Side-chain replacements in a minibinder for a Fluviicola lipocalin

The starting design is a helical minibinder of 64 residues, modelled against a lipocalin family protein from Fluviicola. Its third and fourth helices lie across the target's strands and neighbouring loops. All structures and binding effects described here are computed, not measured.

Target sequence: MKHILYLFLAVGLITSCSKEKKALKSLGGETWVMTKSTYEDTGNEDLSGIRRAFTFDKCKPKDQPCSGTFVYQIPEFNQDLQWTITYTLSDDADHLTIVRTPSNFQGTVQTDEYDVLQLKKTFMELKNLANNHVSEWNVE

Starting binder: MLKELLEEFKRRFKEGMDKKEAAREIAQKIMSGEFTLKEVFAVEKDEDLLDYVAKELLEEKAKQ

Predicted complex (target, then binder):
């Protein structure tokens, strides 16, 4: 009985490391653009004219938190807000922590905690735990 | 003054003011030059409100 229990624990640990490694490999080296936005109170947002994008640097689980960037752009209004980010996948790749530091304006550091609802090769869906904002992202 | 304005809106939200209505006021102040969008992003963390401000700015630009 103890040998079977240890085997289940060992398989669980190996599977968890593999899932996080796959998820980081999927995120890293790509730019992800927000393609759908739903706020709990106000519903689906019209995204026309606004570009929000994460770029995640390539990352290994042991090297987390890893680096990247975030942009909020309104080209018709000549606005280009930029942050550097760090990011950490945890909880078997079901949780994403992003720390955003403004890089082209004076602002405060912001930490966001997400449930990772879906993460595929070119698509992900995140839920911001602070406000239940659900967002869909596609590789550009 | 921007922080005081945003705190006033937060009080008015509890009294039933719509975030879209607040976003219109903020956008009008940006268009008039009272403060910049970067200044609003520096102090405001409510992403829903910020997205409405961005949309109102696009609407105001389209009227020109």
């Amino acid at each position: 009985m103890k040998h079977i229990l240890y085997l289940f624990l060992a398989v669980g640990l190996i599977t968890s490391c593999s899932k996080e490694k796959k998820a980081l490999k999927s995120l890293g080296g790509e730019t992800w653009v927000m393609t759908k936005s739903t706020y709990e109170d106000t519903g689906n947002e019209d995204l026309s004219g606004i570009r929000r994008a994460f770029t995640f640097d390539k990352c290994k689980p042991k090297d987390q938190p890893c680096s990247g960037t975030f942009v909020y752009q309104i080209p018709e209004f000549n606005q280009d807000l930029q942050w550097t980010i760090t990011y950490t996948l945890s909880d078997d790749a079901d949780h994403l922590t992003i720390v955003r530091t403004p890089s082209n304006f004076q602002g405060t550091v912001q930490t966001d905690e997400y449930d990772v609802l879906q993460l595929k090769k070119t698509f992900m869906e995140l839920k911001n735990l602070a406000n239940n904002h659900v967002s869909e992202w596609n590789v550009e | 003054m921007l922080k005081e304005l945003l705190e006033e809106f937060k009080r008015r939200f509890k009294e039933g003011m719509d975030k879209k209505e607040a976003a219109r006021e903020i956008a009008q102040k940006i268009m008039s030059g009272e403060f910049t969008l970067k200044e609003v992003f520096a102090v405001e963390k409510d992403e829903d409100l910020l997205d409405y401000v961005a949309k109102e700015l696009l609407e105001e630009k389209a009227k020109q």

On one side of the interface, binder I30, M31 and L57 surround target F77, while binder F41 rests against target Y72, L81, W83 and F105. On the more polar side, binder E47, D48 and D51 gather around target Y39. Each round replaces one or two binder residues and is compared with the incumbent, the best design so far.

Round 1 makes the replacement L57M in helix 4, where the leucine packs against target F77. Predicted binding is unchanged, and the starting design remains the incumbent. Methionine touches the same ring, which suggests that either hydrophobic side chain can cover it.

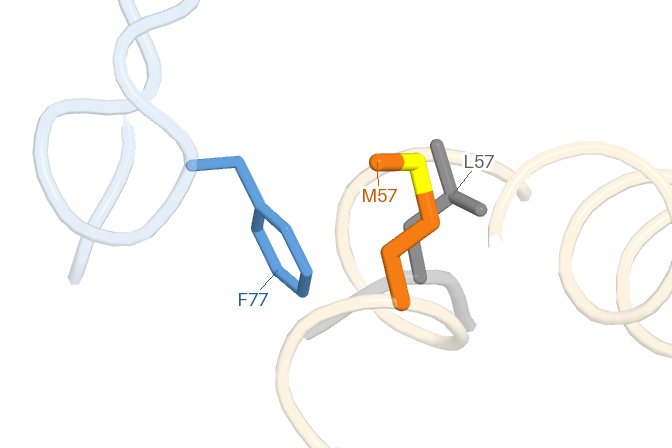
L57M beside target F77, with the old side chain in gray, the new one in orange and target residues in blue. In every panel, a dashed line is a polar contact in that particular model; the discussion ignores those that don't recur across predictions.

Round 2 tests D51F, also in helix 4. The aspartate hydrogen-bonds to target Y39 and Y72 and forms a salt bridge with target R52, but lies near the like charge of target E45. The variant ranks level with the incumbent. Phenylalanine gives up the polar bonds and lies against target E45, L47, I50 and R52, so added packing and relief of repulsion may balance the loss.

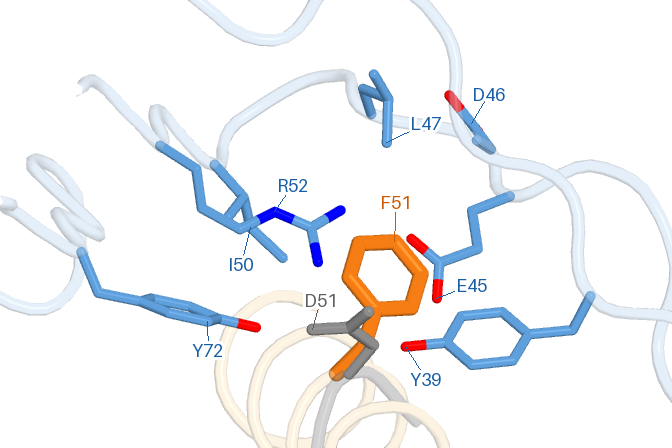
D51F with target Y39, E45, L47, I50, R52 and Y72.

Round 3 introduces D48V at a helix 4 position that touches target Y39. The design ranks higher and becomes the incumbent. Valine keeps that contact and adds target N131, and its nonpolar surface may suit the tyrosine ring better. The interface also shifts: binder K20 forms a salt bridge with target E45, binder K45 hydrogen-bonds to target V109 and Q110, and binder E47 loses its salt bridge with target R100.

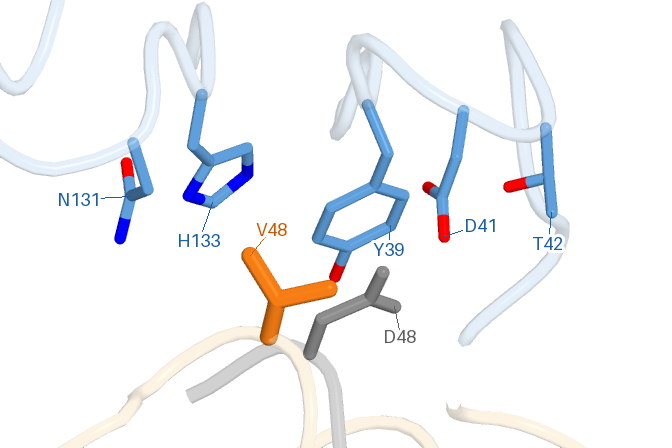
D48V with target Y39, D41, T42, N131 and H133.

Round 4 combines V48E and K55R. The valine contacts target Y39 and N131, and the lysine touches target L47 and pairs with target E45. Predicted binding is essentially unchanged, so neither is kept. Glutamate stays on target Y39 but approaches the negative charge of target D41. Arginine bonds to target D46 and S48, apparently exchanging one acidic partner in this loop for another.

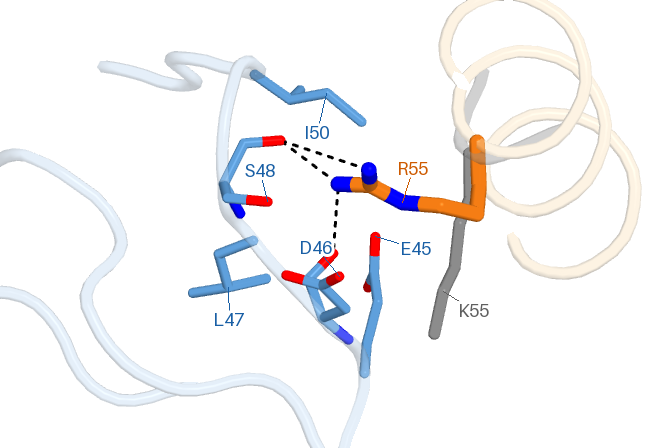
K55R with target E45, D46, L47, S48 and I50.

Round 5 pairs L37I, in helix 3, with Y52Q, in helix 4. The leucine touches target Q79, while the tyrosine lies against target Y39 and D41 and hydrogen-bonds to target D41 and T42. The pair ranks about the same as the incumbent. Isoleucine additionally reaches target F77, whereas glutamine makes no lasting contact. A gain and a loss may be cancelling.

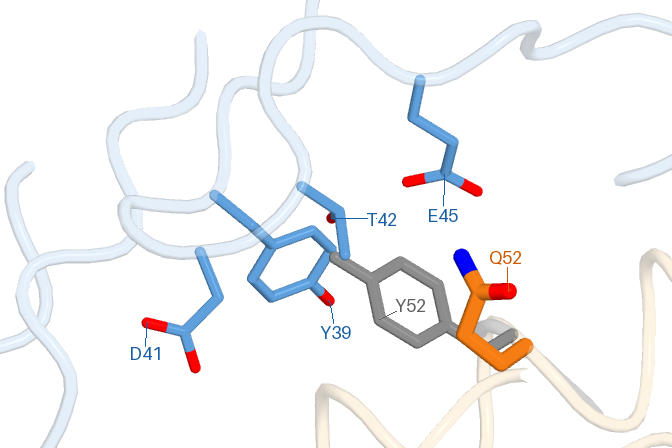
Y52Q with target Y39, D41, T42 and E45.

Round 6 tries M17I and Y52N. The methionine sits in a loop without steady target contact, and the tyrosine holds target Y39, D41 and T42. Predicted binding is sharply reduced. Neither new residue engages the target, and the bonds that binder K20 and K45 gained in round 3 disappear. Because glutamine also abandoned the tyrosine's contacts without a net penalty, that loss alone does not explain the drop; an effect on the binder's own loop is possible.

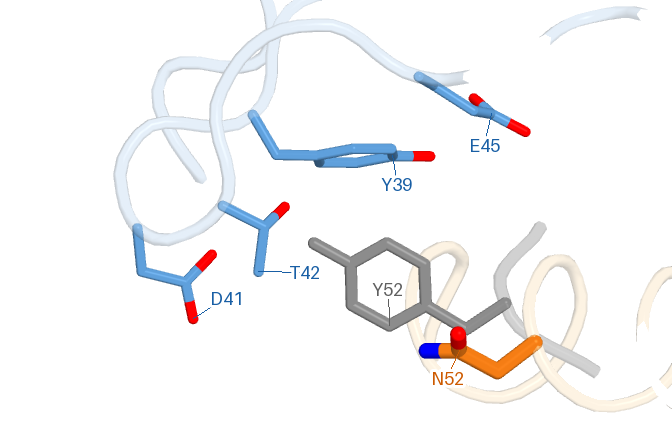
Y52N with target Y39, D41, T42 and E45.

Round 7 replaces two lysines, through K20Y and K61A. Binder K20, in helix 2, touches target T42 and pairs with target E45, while binder K61, late in helix 4, only grazes target E76. This design ranks far lower. Tyrosine finds no stable partner, and alanine merely brushes target F77. Removing positive charges near acidic target residues may be costly, although the two replacements cannot be judged separately.

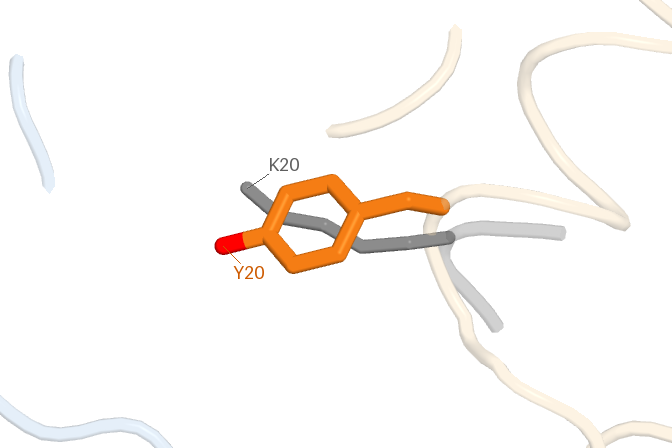
K20Y, with the old binder laid onto the new pose and no target residue near enough to draw.

Round 8 applies L50M and K61Q in helix 4, where the original residues lie at the margins of target Y72 and E76, respectively. The result is a large reduction in predicted binding. Methionine remains marginal and glutamine packs against target F77, while binder K20 and K45 again lose their round 3 bonds. The local contacts explain little, but this round and the previous one both remove binder K61.

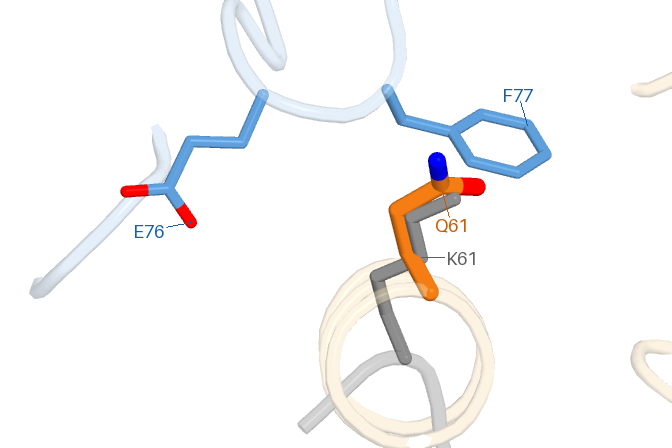
K61Q with target E76 and F77.

Round 9 joins A54V and E60L, both in helix 4. The alanine sits against target I50 and Y72, and the glutamate has no regular partner on the target. The ranking is about unchanged, and neither replacement is retained. Valine extends to target I74, while leucine stays clear of the interface. The hydrophobic patch seems to have room for a branched side chain, with no evident benefit in this pairing.

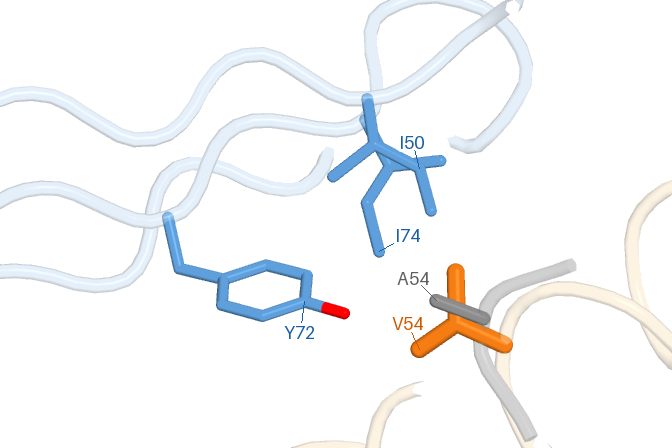
A54V with target I50, Y72 and I74.

Round 10 makes I30Y in helix 2 and A42L in helix 3. In the incumbent, the isoleucine has no persistent target contact, and the alanine skims the target loop from F105 to T108. The variant ranks much lower, and its position on the target cannot be predicted with confidence. Both side chains grow, so crowding against that loop or within the binder is plausible, but there are no reliable contacts to confirm it.

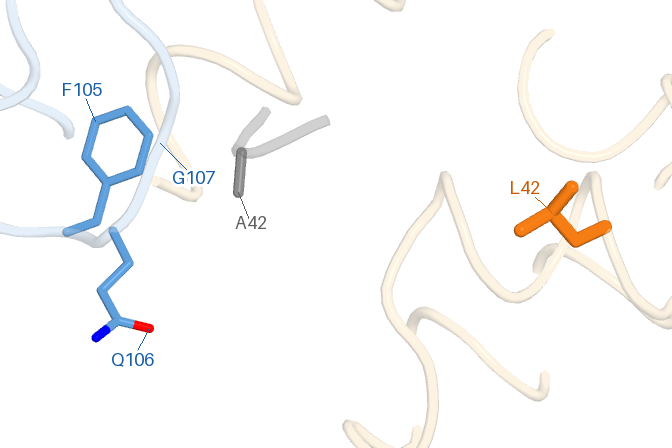
A42L, laid onto the earlier design's pose, with target F105, Q106 and G107.

Round 11 tests Y52F with A54I. The tyrosine packs on target Y39 and hydrogen-bonds to target D41 and T42, and the alanine meets target I50 and Y72. Predicted binding holds steady, and the incumbent stays. Phenylalanine keeps the contact with target Y39 but has no hydroxyl to bond with. Isoleucine touches target Y72 and I74, while binder L58 loses target I50 and I74, suggesting that packing is redistributed more than increased.

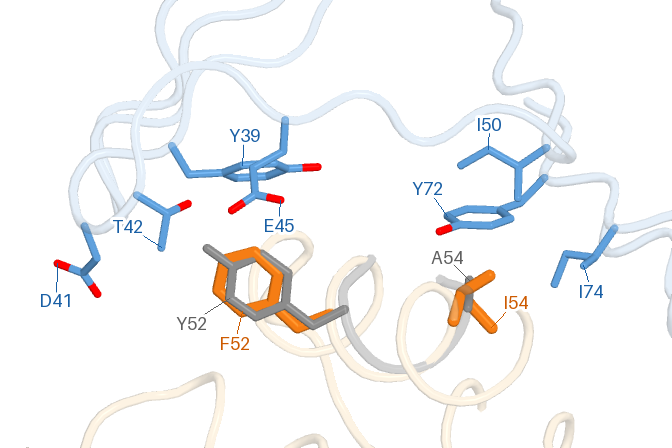
Y52F and A54I with target Y39, D41, T42, I50, Y72 and I74.

Round 12 brings together L37Y and E47K. The leucine touches target Q79, and the glutamate, early in helix 4, now hydrogen-bonds to target N128, N131 and H133. Predicted binding is greatly reduced, and no dependable bound arrangement emerges. Lysine cannot accept hydrogen bonds as a carboxylate does, and tyrosine may be too bulky at position 37. Either or both could be responsible.

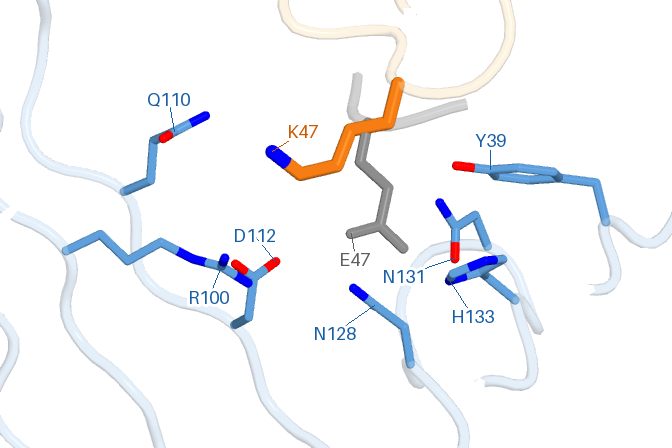
E47K with target Y39, R100, D112, N128, N131 and H133.

Round 13 combines L37I and E60L, replacing the leucine beside target Q79 and the glutamate that makes no steady contact. Predicted binding is improved, and both replacements enter the incumbent alongside D48V. Isoleucine spans target I74, F77 and Q79, and binder L58 also gains target F77, although binder F41 loses target W83 and F105. Binder L60 remains off the target. Fuller coverage of target F77 is a likely reason, but neither replacement is tested alone, and each was earlier part of a neutral pair.

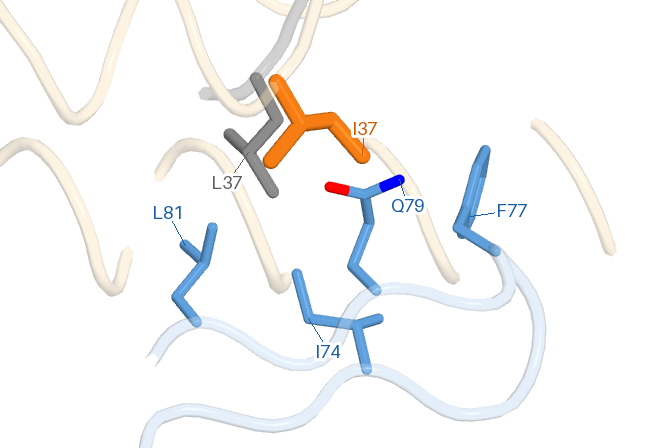
L37I with target I74, F77, Q79 and L81.

Round 14 tests V48E alone, removing the valine that contacts target Y39 and N131. It ranks alongside the incumbent, which keeps valine. Glutamate still packs on target Y39, despite the nearby like charge of target D41. The gain in round 3 therefore seems not to come simply from removing a negative charge. Glutamate's extra methylene may offer the ring some of the nonpolar surface that valine does.

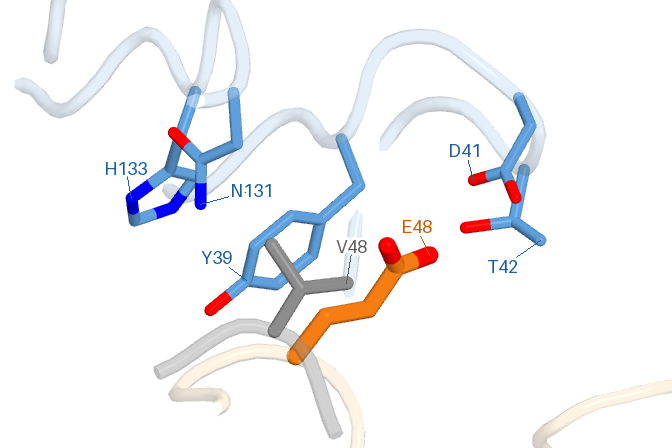
V48E with target Y39, D41, T42, N131 and H133.

Round 15 reverses a charge in helix 4 with E59K, where the glutamate has no consistent target contact. Predicted binding is unchanged, and the replacement is not kept. Lysine likewise stays off the target, as expected if this position faces solvent.

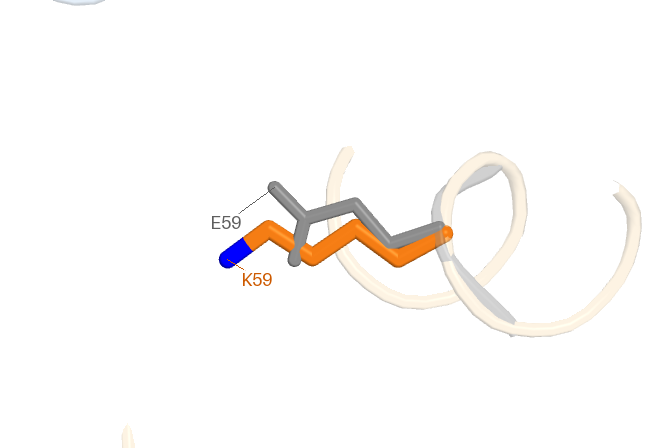
E59K, with no target residue close enough to draw.

Round 16 makes K61V, at a lysine that now packs against target F77. The design ranks far below the incumbent and cannot be placed confidently on the target. This single replacement shows that position 61 is sensitive, consistent with rounds 7 and 8. Since glutamine also reached target F77, that contact alone seems insufficient. Lysine's charge, near target E76 and the binder's own glutamates, may matter, though no salt bridge to the target is seen.

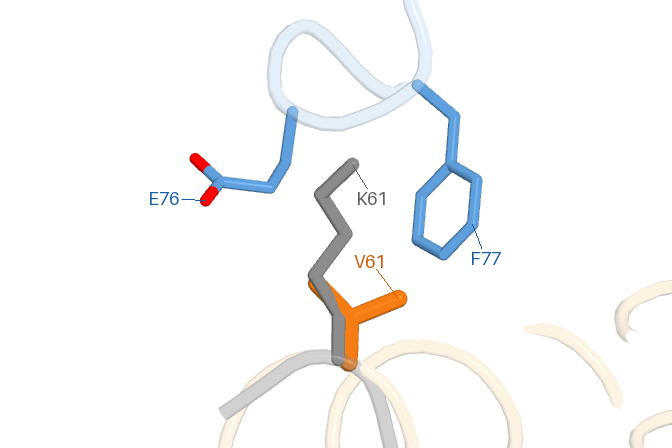
K61V, laid onto the earlier design's pose, with target E76 and F77.

Round 17 pairs F41S with Y52F. The helix 3 phenylalanine packs against target Y72 and L81, and the tyrosine engages target Y39, D41 and T42. The variant ranks lower. Serine touches only target F105, while the new phenylalanine lies against target Y39, T42 and E45 without hydrogen bonds. Because Y52F was tolerated in round 11, uncovering the hydrophobic patch under binder F41 is the likelier cause, although it is not isolated.

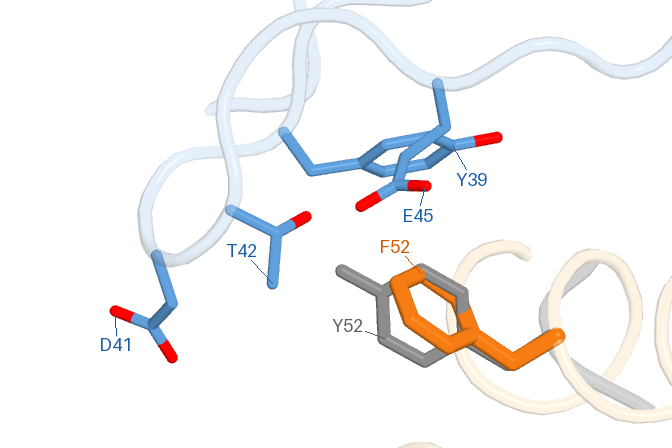
Y52F with target Y39, D41, T42 and E45.

The best design overall is that of round 13, carrying L37I, D48V and E60L. It ranks far higher than the starting design, and its interface is predicted with confidence.

Final binder: MLKELLEEFKRRFKEGMDKKEAAREIAQKIMSGEFTIKEVFAVEKDEVLLDYVAKELLELKAKQ

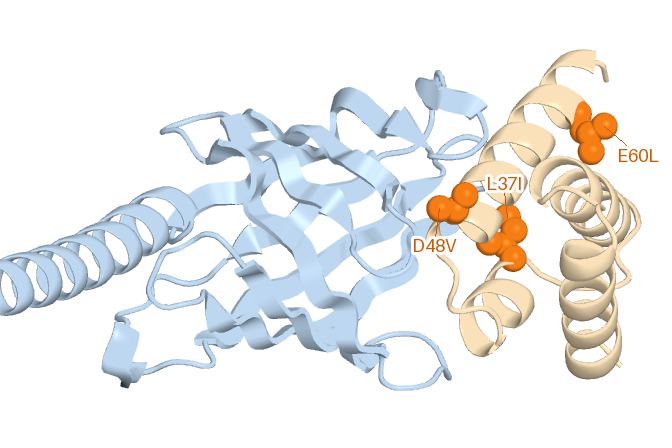
The final complex, with the target in pale blue, the binder in pale orange and the side chains that differ from the start as orange spheres.

For this target, the predictions favor hydrophobic cover over its I50, Y72, I74, F77 and L81. Binder M31, I37, F41, A54, L57 and L58 provide it, with methionine tolerated at 57 and, in paired replacements, valine or isoleucine at 54. Beside target Y39, valine or glutamate is preferred to aspartate at binder position 48, and position 51 accepts either aspartate or phenylalanine. Around this core, the best model uses binder K20 and K55 to pair with target E45, binder K45 to bond to target T108, V109 and Q110, and binder E47 to bond to target N128 and H133. Binder Y52 adds packing and hydrogen bonds, though some designs lose these without a net penalty.

The predictions most clearly favor keeping lysine at binder position 61. On the weaker evidence of paired replacements, they also argue against shrinking binder F41, reversing the charge of binder E47, removing binder K20, adding bulk at positions 30, 37 and 42, and combining M17I with Y52N.